# Designing a minibinder for a STAS/SEC14 domain-containing protein

How can a small helical protein grip a surface that mixes greasy side chains, charged groups and exposed backbone? Nonpolar patches need close-fitting cover, while polar groups need partners to replace the water they lose. A STAS/SEC14 domain-containing protein from Chloroflexota poses this problem for a 79-residue, three-helix minibinder.

Target sequence: MSIAVNWGDPDRTTLQLTFERGWTWENLKQAIAQADMLIEAAGHTVHLIIDLRGGGGVPRDFLTAAGDLFAQGEARPNEGTRVIVGAGVLLRGAYRSLQALYGTQLAERPFLFAASPDEAQQLIAAR

Starting binder: SSESMTEEERELLAEMDAAHDRADRRIEEAGGKLSRREKAIIILEILEPFFEKNGERAREYAEAFTENFEEFIEKEEKQ

Predicted structure:
């Protein structure tokens, strides 16, 4: 599995997507679908931690592929805060570009950034 | 995998954010008239001087950004 989907806490309030080197956009689409099913079944707010630390950097088709994903659908009503862990300079710059290109959805529910899953949990708790 | 960014990385990110702020202002000045392709061209034009200014520090990032933007612009042209 190149993207694992696991609960990040015993109370099942945070769902973690963990990227491994060699992940594909199909792996990401499947992980998103799995997360959507878990969030729908939870019946309470579920936050997302997207852990990129093992993912091997930004793909060269990132803007195109990410734009296609943002065009496809709306988040579940009980999807909470979304935090990206381990984003370097390149990904953070690419995110600024996506905000400019796909502004409305990203402006309303921006991704937050953290250095670790523990920091991500702290950001979630502070909201 | 690092738990935090280095000081050099934070400086590069701050300069990249400033470049994006300039791009945002230029896009806003167009009053909503730009296609997504035209926005991408503006962003790439503004980022190129940032990559030149930062030389070797930013070269790997500049190559990745340029490839991403060129592919995106080509895809939008065909739509």
């Amino acid at each position: 599995m190149s993207i694992a989907v696991n609960w990040g806490d015993p109370d099942r309030t945070t769902l973690q997507l963990t990227f491994e080197r060699g992940w594909t956009w199909e792996n990401l689409k499947q992980a998103i679908a799995q997360a959507d099913m878990l969030i729908e079944a939870a019946g309470h707010t579920v936050h997302l931690i997207i852990d990129l630390r093992g993912g091997g950097g930004v793909p060269r088709d990132f803007l195109t592929a990410a734009g296609d994903l943002f065009a496809q659908g709306e988040a579940r009503p009980n999807e909470g805060t979304r935090v990206i862990v381990g984003a370097g300079v390149l990904l953070r710059g690419a995110y600024r570009s996506l905000q400019a290109l796909y502004g409305t959805q990203l402006a309303e529910r921006p991704f937050l950034f953290a250095a670790s899953p523990d920091e991500a949990q702290q950001l979630i708790a502070a909201r | 995998s690092s738990e935090s960014m280095t000081e050099e990385e934070r400086e590069l990110l701050a300069e990249m954010d400033a470049a994006h702020d300039r791009a945002d202002r230029r896009i806003e000045e167009a009053g909503g008239k730009l296609s997504r392709r035209e926005k991408a061209i503006i962003i790439l034009e503004i980022l190129e001087p940032f990559f030149e200014k930062n030389g070797e520090r930013a070269r790997e990032y500049a190559e990745a950004f340029t490839e991403n933007f060129e592919e995106f612009i080509e895809k939008e042209e065909k739509q």

The structures here are predicted, and every verdict on binding is computed from their interfaces rather than measured. Each round makes replacements in the running best, which is initially the starting binder.

## Round 1

What follows from D21K+F72N? Binder Asp21 forms a salt bridge with target Arg96, and binder Phe72 rests against target Leu63, Thr64, Leu101 and Tyr102.

Result: Predicted binding is much weaker, and no reliable pose emerges. Lysine may repel the arginine, and asparagine would cover the nonpolar patch poorly, but their effects cannot be separated.

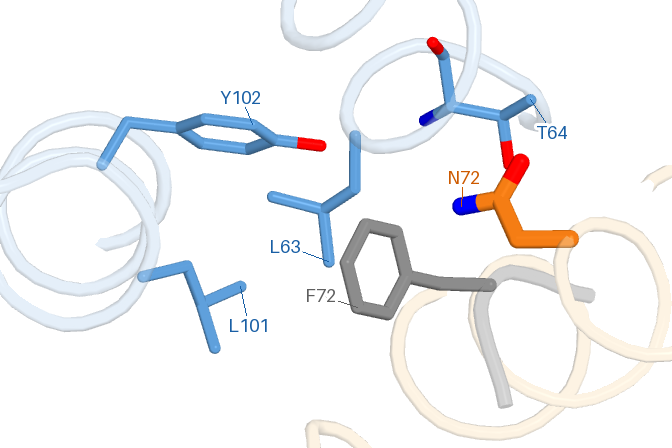
F72N laid onto the earlier pose beside target Leu63, Thr64, Leu101 and Tyr102, with the old side chain gray, the new one orange and target residues blue. These views use one predicted model apiece and draw its polar contacts as dashes; some don't hold up in repeat predictions, and the text doesn't count them.

## Round 2

How does D24R+R36F fare? Binder Asp24 also pairs with target Arg96. Binder Arg36, in helix 2, lies against target Leu101 and Tyr102 and hydrogen-bonds to the Leu101 backbone.

Result: Computed binding goes down, and the pose shifts. Phe36 keeps the packing without the hydrogen bond, while Arg24 only grazes target Ala100. Reversing a charge beside target Arg96 is a plausible cause, though untested alone.

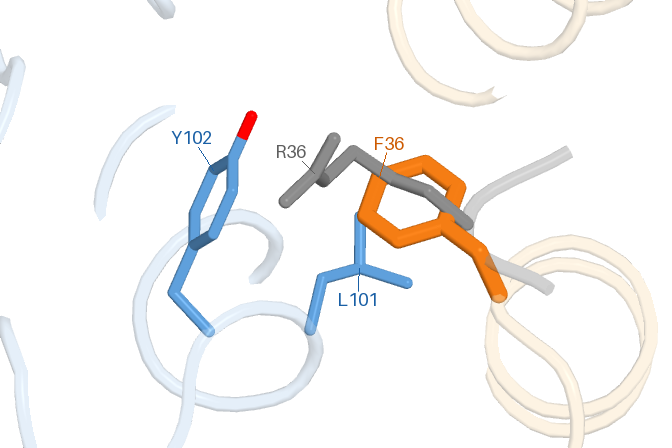
R36F beside target Leu101 and Tyr102.

## Round 3

What does D17E+R36E+Y61F do? Binder Asp17 has a salt bridge and a backbone hydrogen bond to target Arg96. Binder Arg36 meets target Leu101 and Tyr102, and binder Tyr61 covers target Val89 and Leu90.

Result: The variant is predicted to bind far worse and cannot be placed with confidence. The charge reversal at 36 is the most drastic change, but lengthening the acid or removing the tyrosine hydroxyl could also matter.

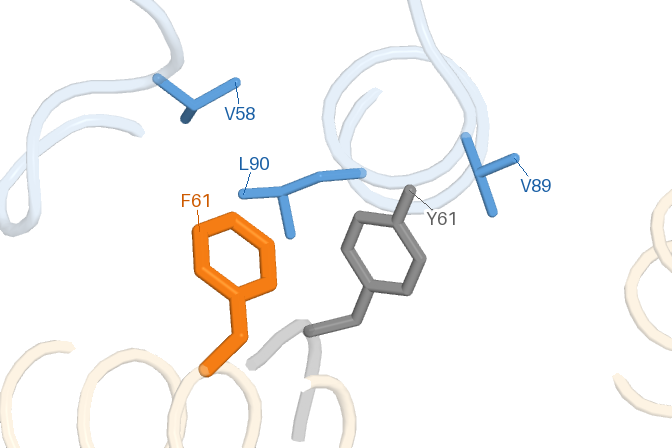
Y61F laid onto the earlier pose, with target Val58, Val89 and Leu90.

## Round 4

Consider E9L+D17N+K39L. Binder Glu9 leans on target Val89, binder Asp17 pairs with target Arg96, and binder Lys39 brushes target Ala100 and Leu101. What happens when all three lose their charge?

Result: Computed binding falls sharply, leaving no trustworthy pose. Asparagine cannot form the salt bridge, which may contribute, but the two leucines remain suspects too.

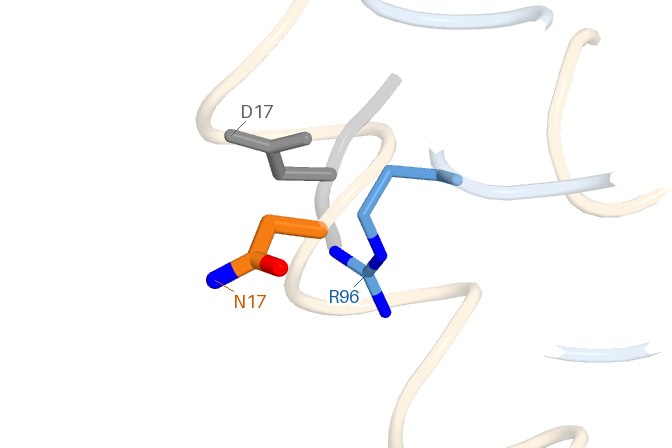
D17N laid onto the earlier pose, with target Arg96.

## Round 5

Binder Glu3 sits in the N-terminal loop without steady target contact. What is the effect of E3S?

Result: Predicted binding is about the same, so the starting design stays. Ser3 also finds no partner. A distant hydrogen bond from binder Asn68 to the target Pro59 backbone disappears at no evident cost.

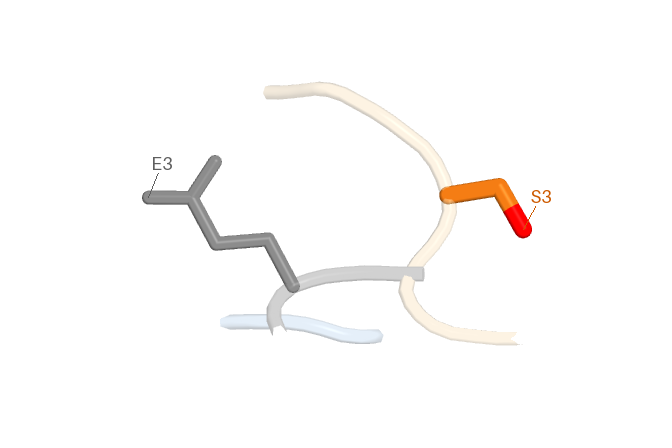
E3S, with the old binder laid onto the new pose and no target residue near enough to draw.

## Round 6

Where does D17Q+I43T+E67W lead? Binder Asp17 pairs with target Arg96, binder Ile43 sits against target Ser97 and Leu101, and binder Glu67 skims target Arg60.

Result: Predicted binding is far weaker. Gln17 hardly reaches Arg96, and Thr43 loses steady contact. Trp67 settles against target Arg60 and Asp61, apparently without making up for the lost salt bridge and nonpolar cover.

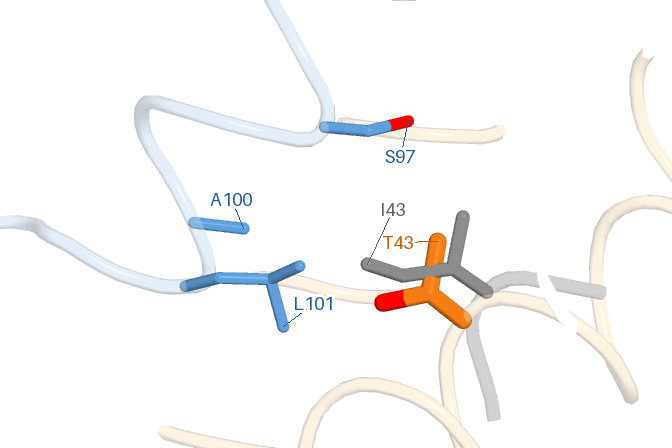
I43T beside target Ser97, Ala100 and Leu101.

## Round 7

Binder Lys75, late in helix 3, touches target Thr64 and forms a salt bridge with target Asp68. What does K75E bring?

Result: Computed binding barely moves, and Lys75 stays. Glu75 makes no lasting target contact. The original bridge is probably worth little because it lies at the rim, where water competes for both charges.

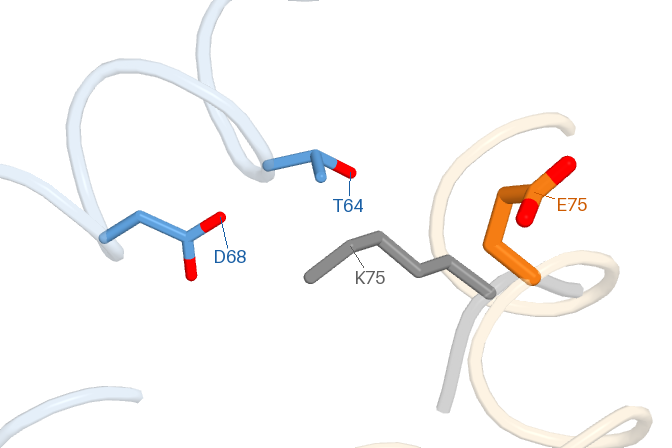
K75E beside target Thr64 and Asp68.

## Round 8

How does the interface respond to D24T+Y61R+E67D? Binder Asp24 pairs with target Arg96, binder Tyr61 covers target Val89 and Leu90, and binder Glu67 lightly touches target Arg60.

Result: This variant is predicted to bind much worse, with its placement unresolved. Removing an acid from Arg96 and putting a charge against nonpolar side chains could both hurt, though neither is isolated.

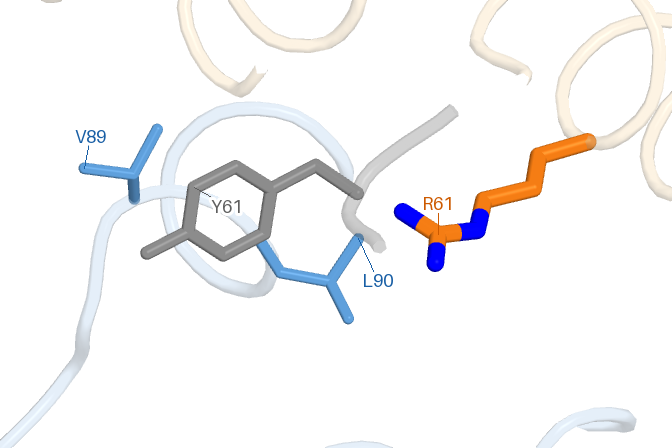
Y61R laid onto the earlier pose, with target Val89 and Leu90.

## Round 9

Binder Asn68, in helix 3, hydrogen-bonds to the backbone of target Pro59, Arg60, Phe62 and Leu63, and presses against Arg60 and Leu63. What comes of N68S?

Result: Predicted binding is stronger, making this the running best. Ser68 keeps the bonds to Arg60, Phe62 and Leu63 and adds a backbone-to-backbone bond with Arg60. Both it and binder Phe65 now contact target Phe62. The shorter side chain probably lets the helix nestle closer while still satisfying the target's backbone.

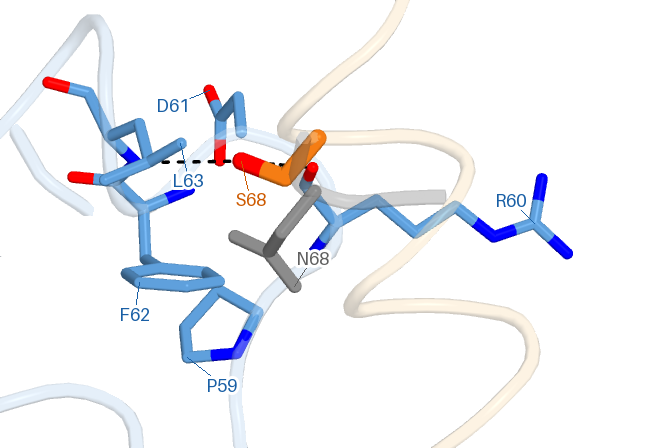
N68S beside target Pro59, Arg60, Asp61, Phe62 and Leu63.

## Round 10

What about S4N+I43V? Binder Ser4 grazes target Ala115, and binder Ile43 rests on target Leu101.

Result: Computed binding is essentially unchanged, and neither replacement is kept. Asn4 remains in faint contact with Ala115, while Val43 just reaches target Ser97 and Ala100. Slightly less nonpolar bulk at 43 seems tolerable.

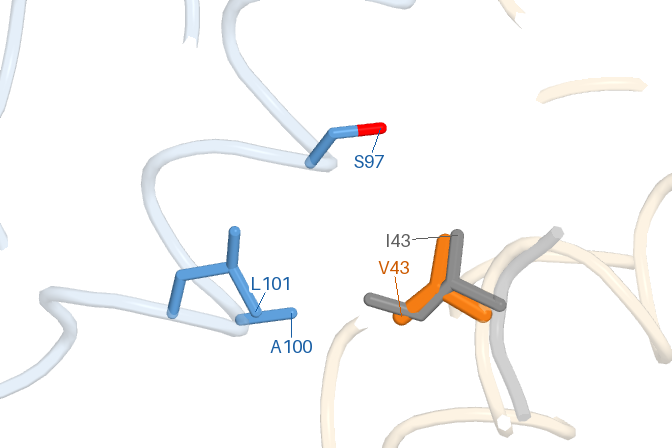
I43V beside target Ser97, Ala100 and Leu101.

## Round 11

Take S4N+M5L+E71L. Binder Ser4 lightly touches target Ala115, Met5 does so with target Val89 and Arg92, and Glu71 with target Arg60, Asp61 and Thr64. How does the combination do?

Result: Computed binding goes up, and all three enter the running best. Asn4 hydrogen-bonds to target Arg92 and the Ala87 backbone, Leu5 fits against target Gly88 and Val89, and Leu71 meets target Asp61. Binder Ser1 gains hydrogen bonds to target Arg92, Phe113 and Glu119. Anchoring the N-terminal loop may explain the gain, as may removing an acid near Asp61. Asn4 made no such bonds in round 10, so its role appears to depend on context.

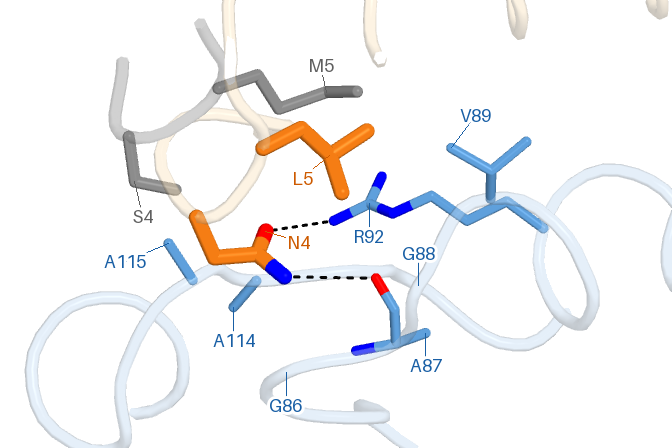
S4N+M5L beside target Gly86, Ala87, Gly88, Val89, Arg92 and Ala115.

## Round 12

What does E9A+E63D+F65M change? Binder Glu9 contacts target Val89, binder Glu63 brushes target Arg60, and binder Phe65 lies against target Leu90.

Result: The design is predicted to bind worse. Ala9 scarcely reaches Val89, Asp63 still brushes Arg60, and Met65 turns to target Val58, Leu63 and Ala94. Binder Ser1 and Asn4 lose some hydrogen bonds, so a loosened N-terminal loop may share the blame with the missing ring.

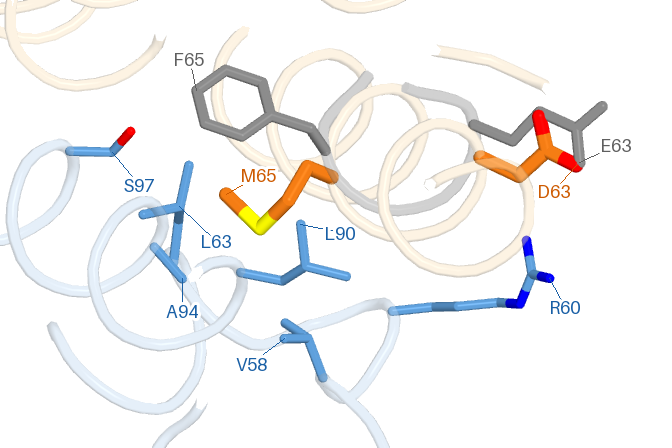
F65M+E63D, with target Val58, Arg60, Leu63, Leu90 and Ala94.

## Round 13

Binder Glu45, in helix 2, has no steady partner on the target. What follows from E45K?

Result: Predicted binding holds level, and the running best stands. Lys45 is equally uninvolved, which probably explains why its charge matters so little.

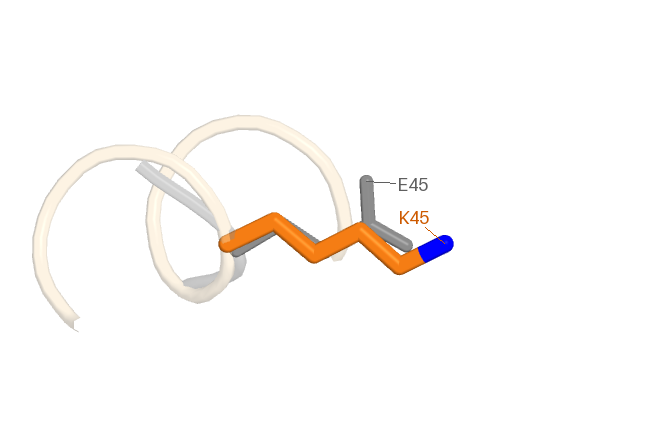
E45K, with no target residue near enough to draw.

## Round 14

How does R36Y+E60P turn out? Binder Arg36 lies against target Leu101 and Tyr102 and bonds to the Leu101 backbone. Binder Glu60, in helix 3, has no steady target contact.

Result: The variant is predicted to bind better and becomes the running best. Tyr36 keeps the packing without the hydrogen bond, and Pro60 stays off the target. Binder Ile43 gains target Ala100 and binder Phe65 regains target Phe62, while some contact with target Val89 and Arg96 is lost. Proline might subtly adjust helix 3, but the contacts do not settle the cause.

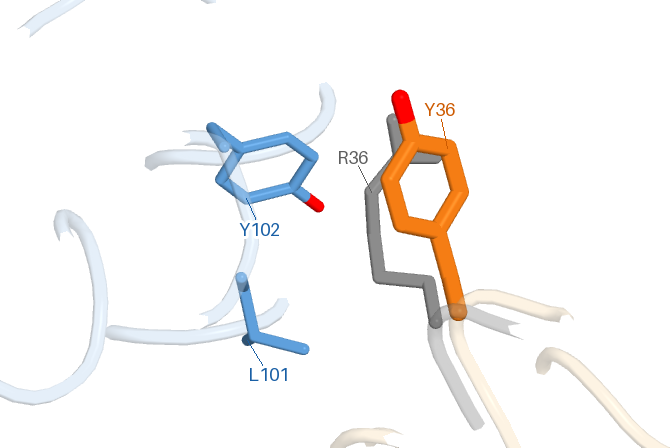
R36Y beside target Leu101 and Tyr102.

## Round 15

What happens with S2L+Y36R+I43V? Binder Ser2 skims target Arg92, binder Tyr36 covers target Leu101 and Tyr102, and binder Ile43 touches target Ala100 and Leu101.

Result: Computed binding stays about level, so nothing is carried forward. Leu2 leans on Arg92, Arg36 restores the bond to the Leu101 backbone, and Val43 makes only light contact. This casts doubt on tyrosine as the source of the previous gain.

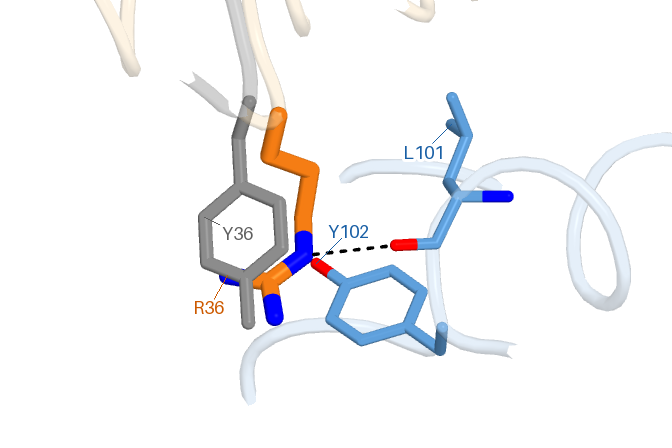
Y36R beside target Leu101 and Tyr102.

## Round 16

What is the effect of H20F+A64L+K75E? Binder His20 lies against target Arg96 and Ser97 and hydrogen-bonds to Ser97. Binder Ala64 touches target Arg60 and Leu90, and binder Lys75 pairs with target Asp68.

Result: Computed binding goes down steeply. Phe20 keeps the packing but cannot make the hydrogen bond. Leu64 additionally reaches target Val58 and Phe62, while binder Ser68 loses its backbone-to-backbone bond with Arg60, which suggests crowding. Glu75 gives up the salt bridge, but that was harmless in round 7, so suspicion falls on the other two replacements.

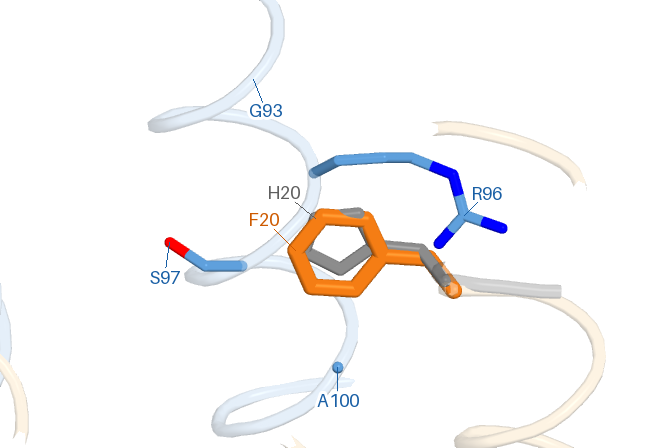
H20F beside target Gly93, Arg96, Ser97 and Ala100.

## Round 17

Where does Y36R+I43V+E48M lead? Binder Tyr36 contacts target Leu101 and Tyr102, binder Ile43 meets target Ala100 and Leu101, and binder Glu48 has no steady target partner.

Result: Predicted binding is little changed, and the running best stays. Arg36 again bonds to the Leu101 backbone, Val43 grazes target Ser97 and Ala100, and Met48 stays clear. Binder Ala40 now touches Leu101, perhaps offsetting the smaller valine.

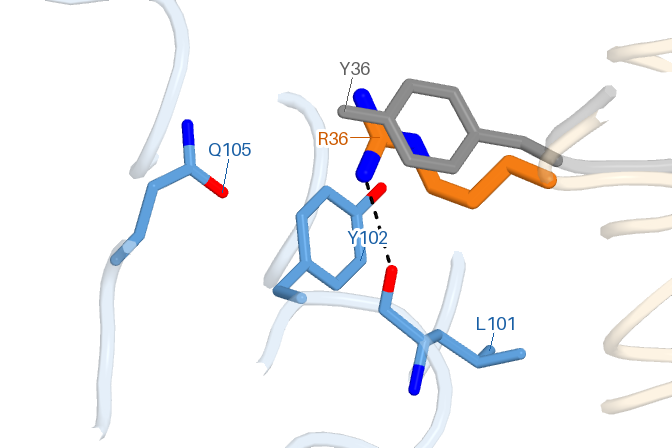
Y36R beside target Leu101, Tyr102 and Gln105.

## What this target wants

The overall best is the round 14 design, carrying S4N+M5L+R36Y+E60P+N68S+E71L. It is predicted to bind far better than the start, with a confidently modelled interface.

Final binder: SSENLTEEERELLAEMDAAHDRADRRIEEAGGKLSYREKAIIILEILEPFFEKNGERARPYAEAFTESFELFIEKEEKQ

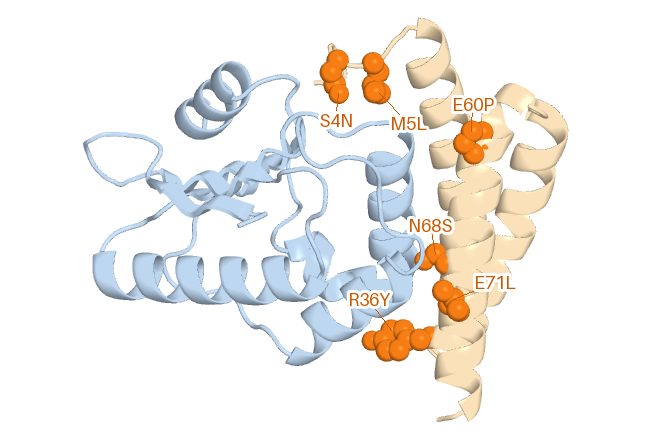
The final complex, with the target pale blue, the binder pale orange and side chains that differ from the start as orange spheres.

The predictions favor a small hydrogen-bonding residue at binder position 68, facing the backbone of target Arg60, Phe62 and Leu63. Serine there is the only improvement traced to a single replacement. Other preferences are inferred from combined changes and modelled contacts.

On helix 1, the favored designs keep Asp21 and Asp24 against target Arg96 and His20 bonded to target Ser97. Asp17 is also worth retaining: every variant replacing it has much weaker predicted binding, although it has no steady target contact in the final model. In the N-terminal loop, Ser1 and Asn4 supply hydrogen bonds around target Arg92, and Leu5 adds nonpolar contact.

Aromatic side chains at binder positions 61, 65, 69 and 72 cover the surface formed by target Phe62, Leu63, Val89, Leu90 and Leu101. Near target Leu101, binder position 36 accepts tyrosine or arginine, and 43 accepts isoleucine or valine. Binder positions 3, 45 and 75 tolerate the changes tried.

The predictions argue against positive charge facing target Arg96 and against polar replacements over the nonpolar patches. They also suggest caution with extra bulk at binder position 64, which may disturb the close fit between Ser68 and the target's backbone.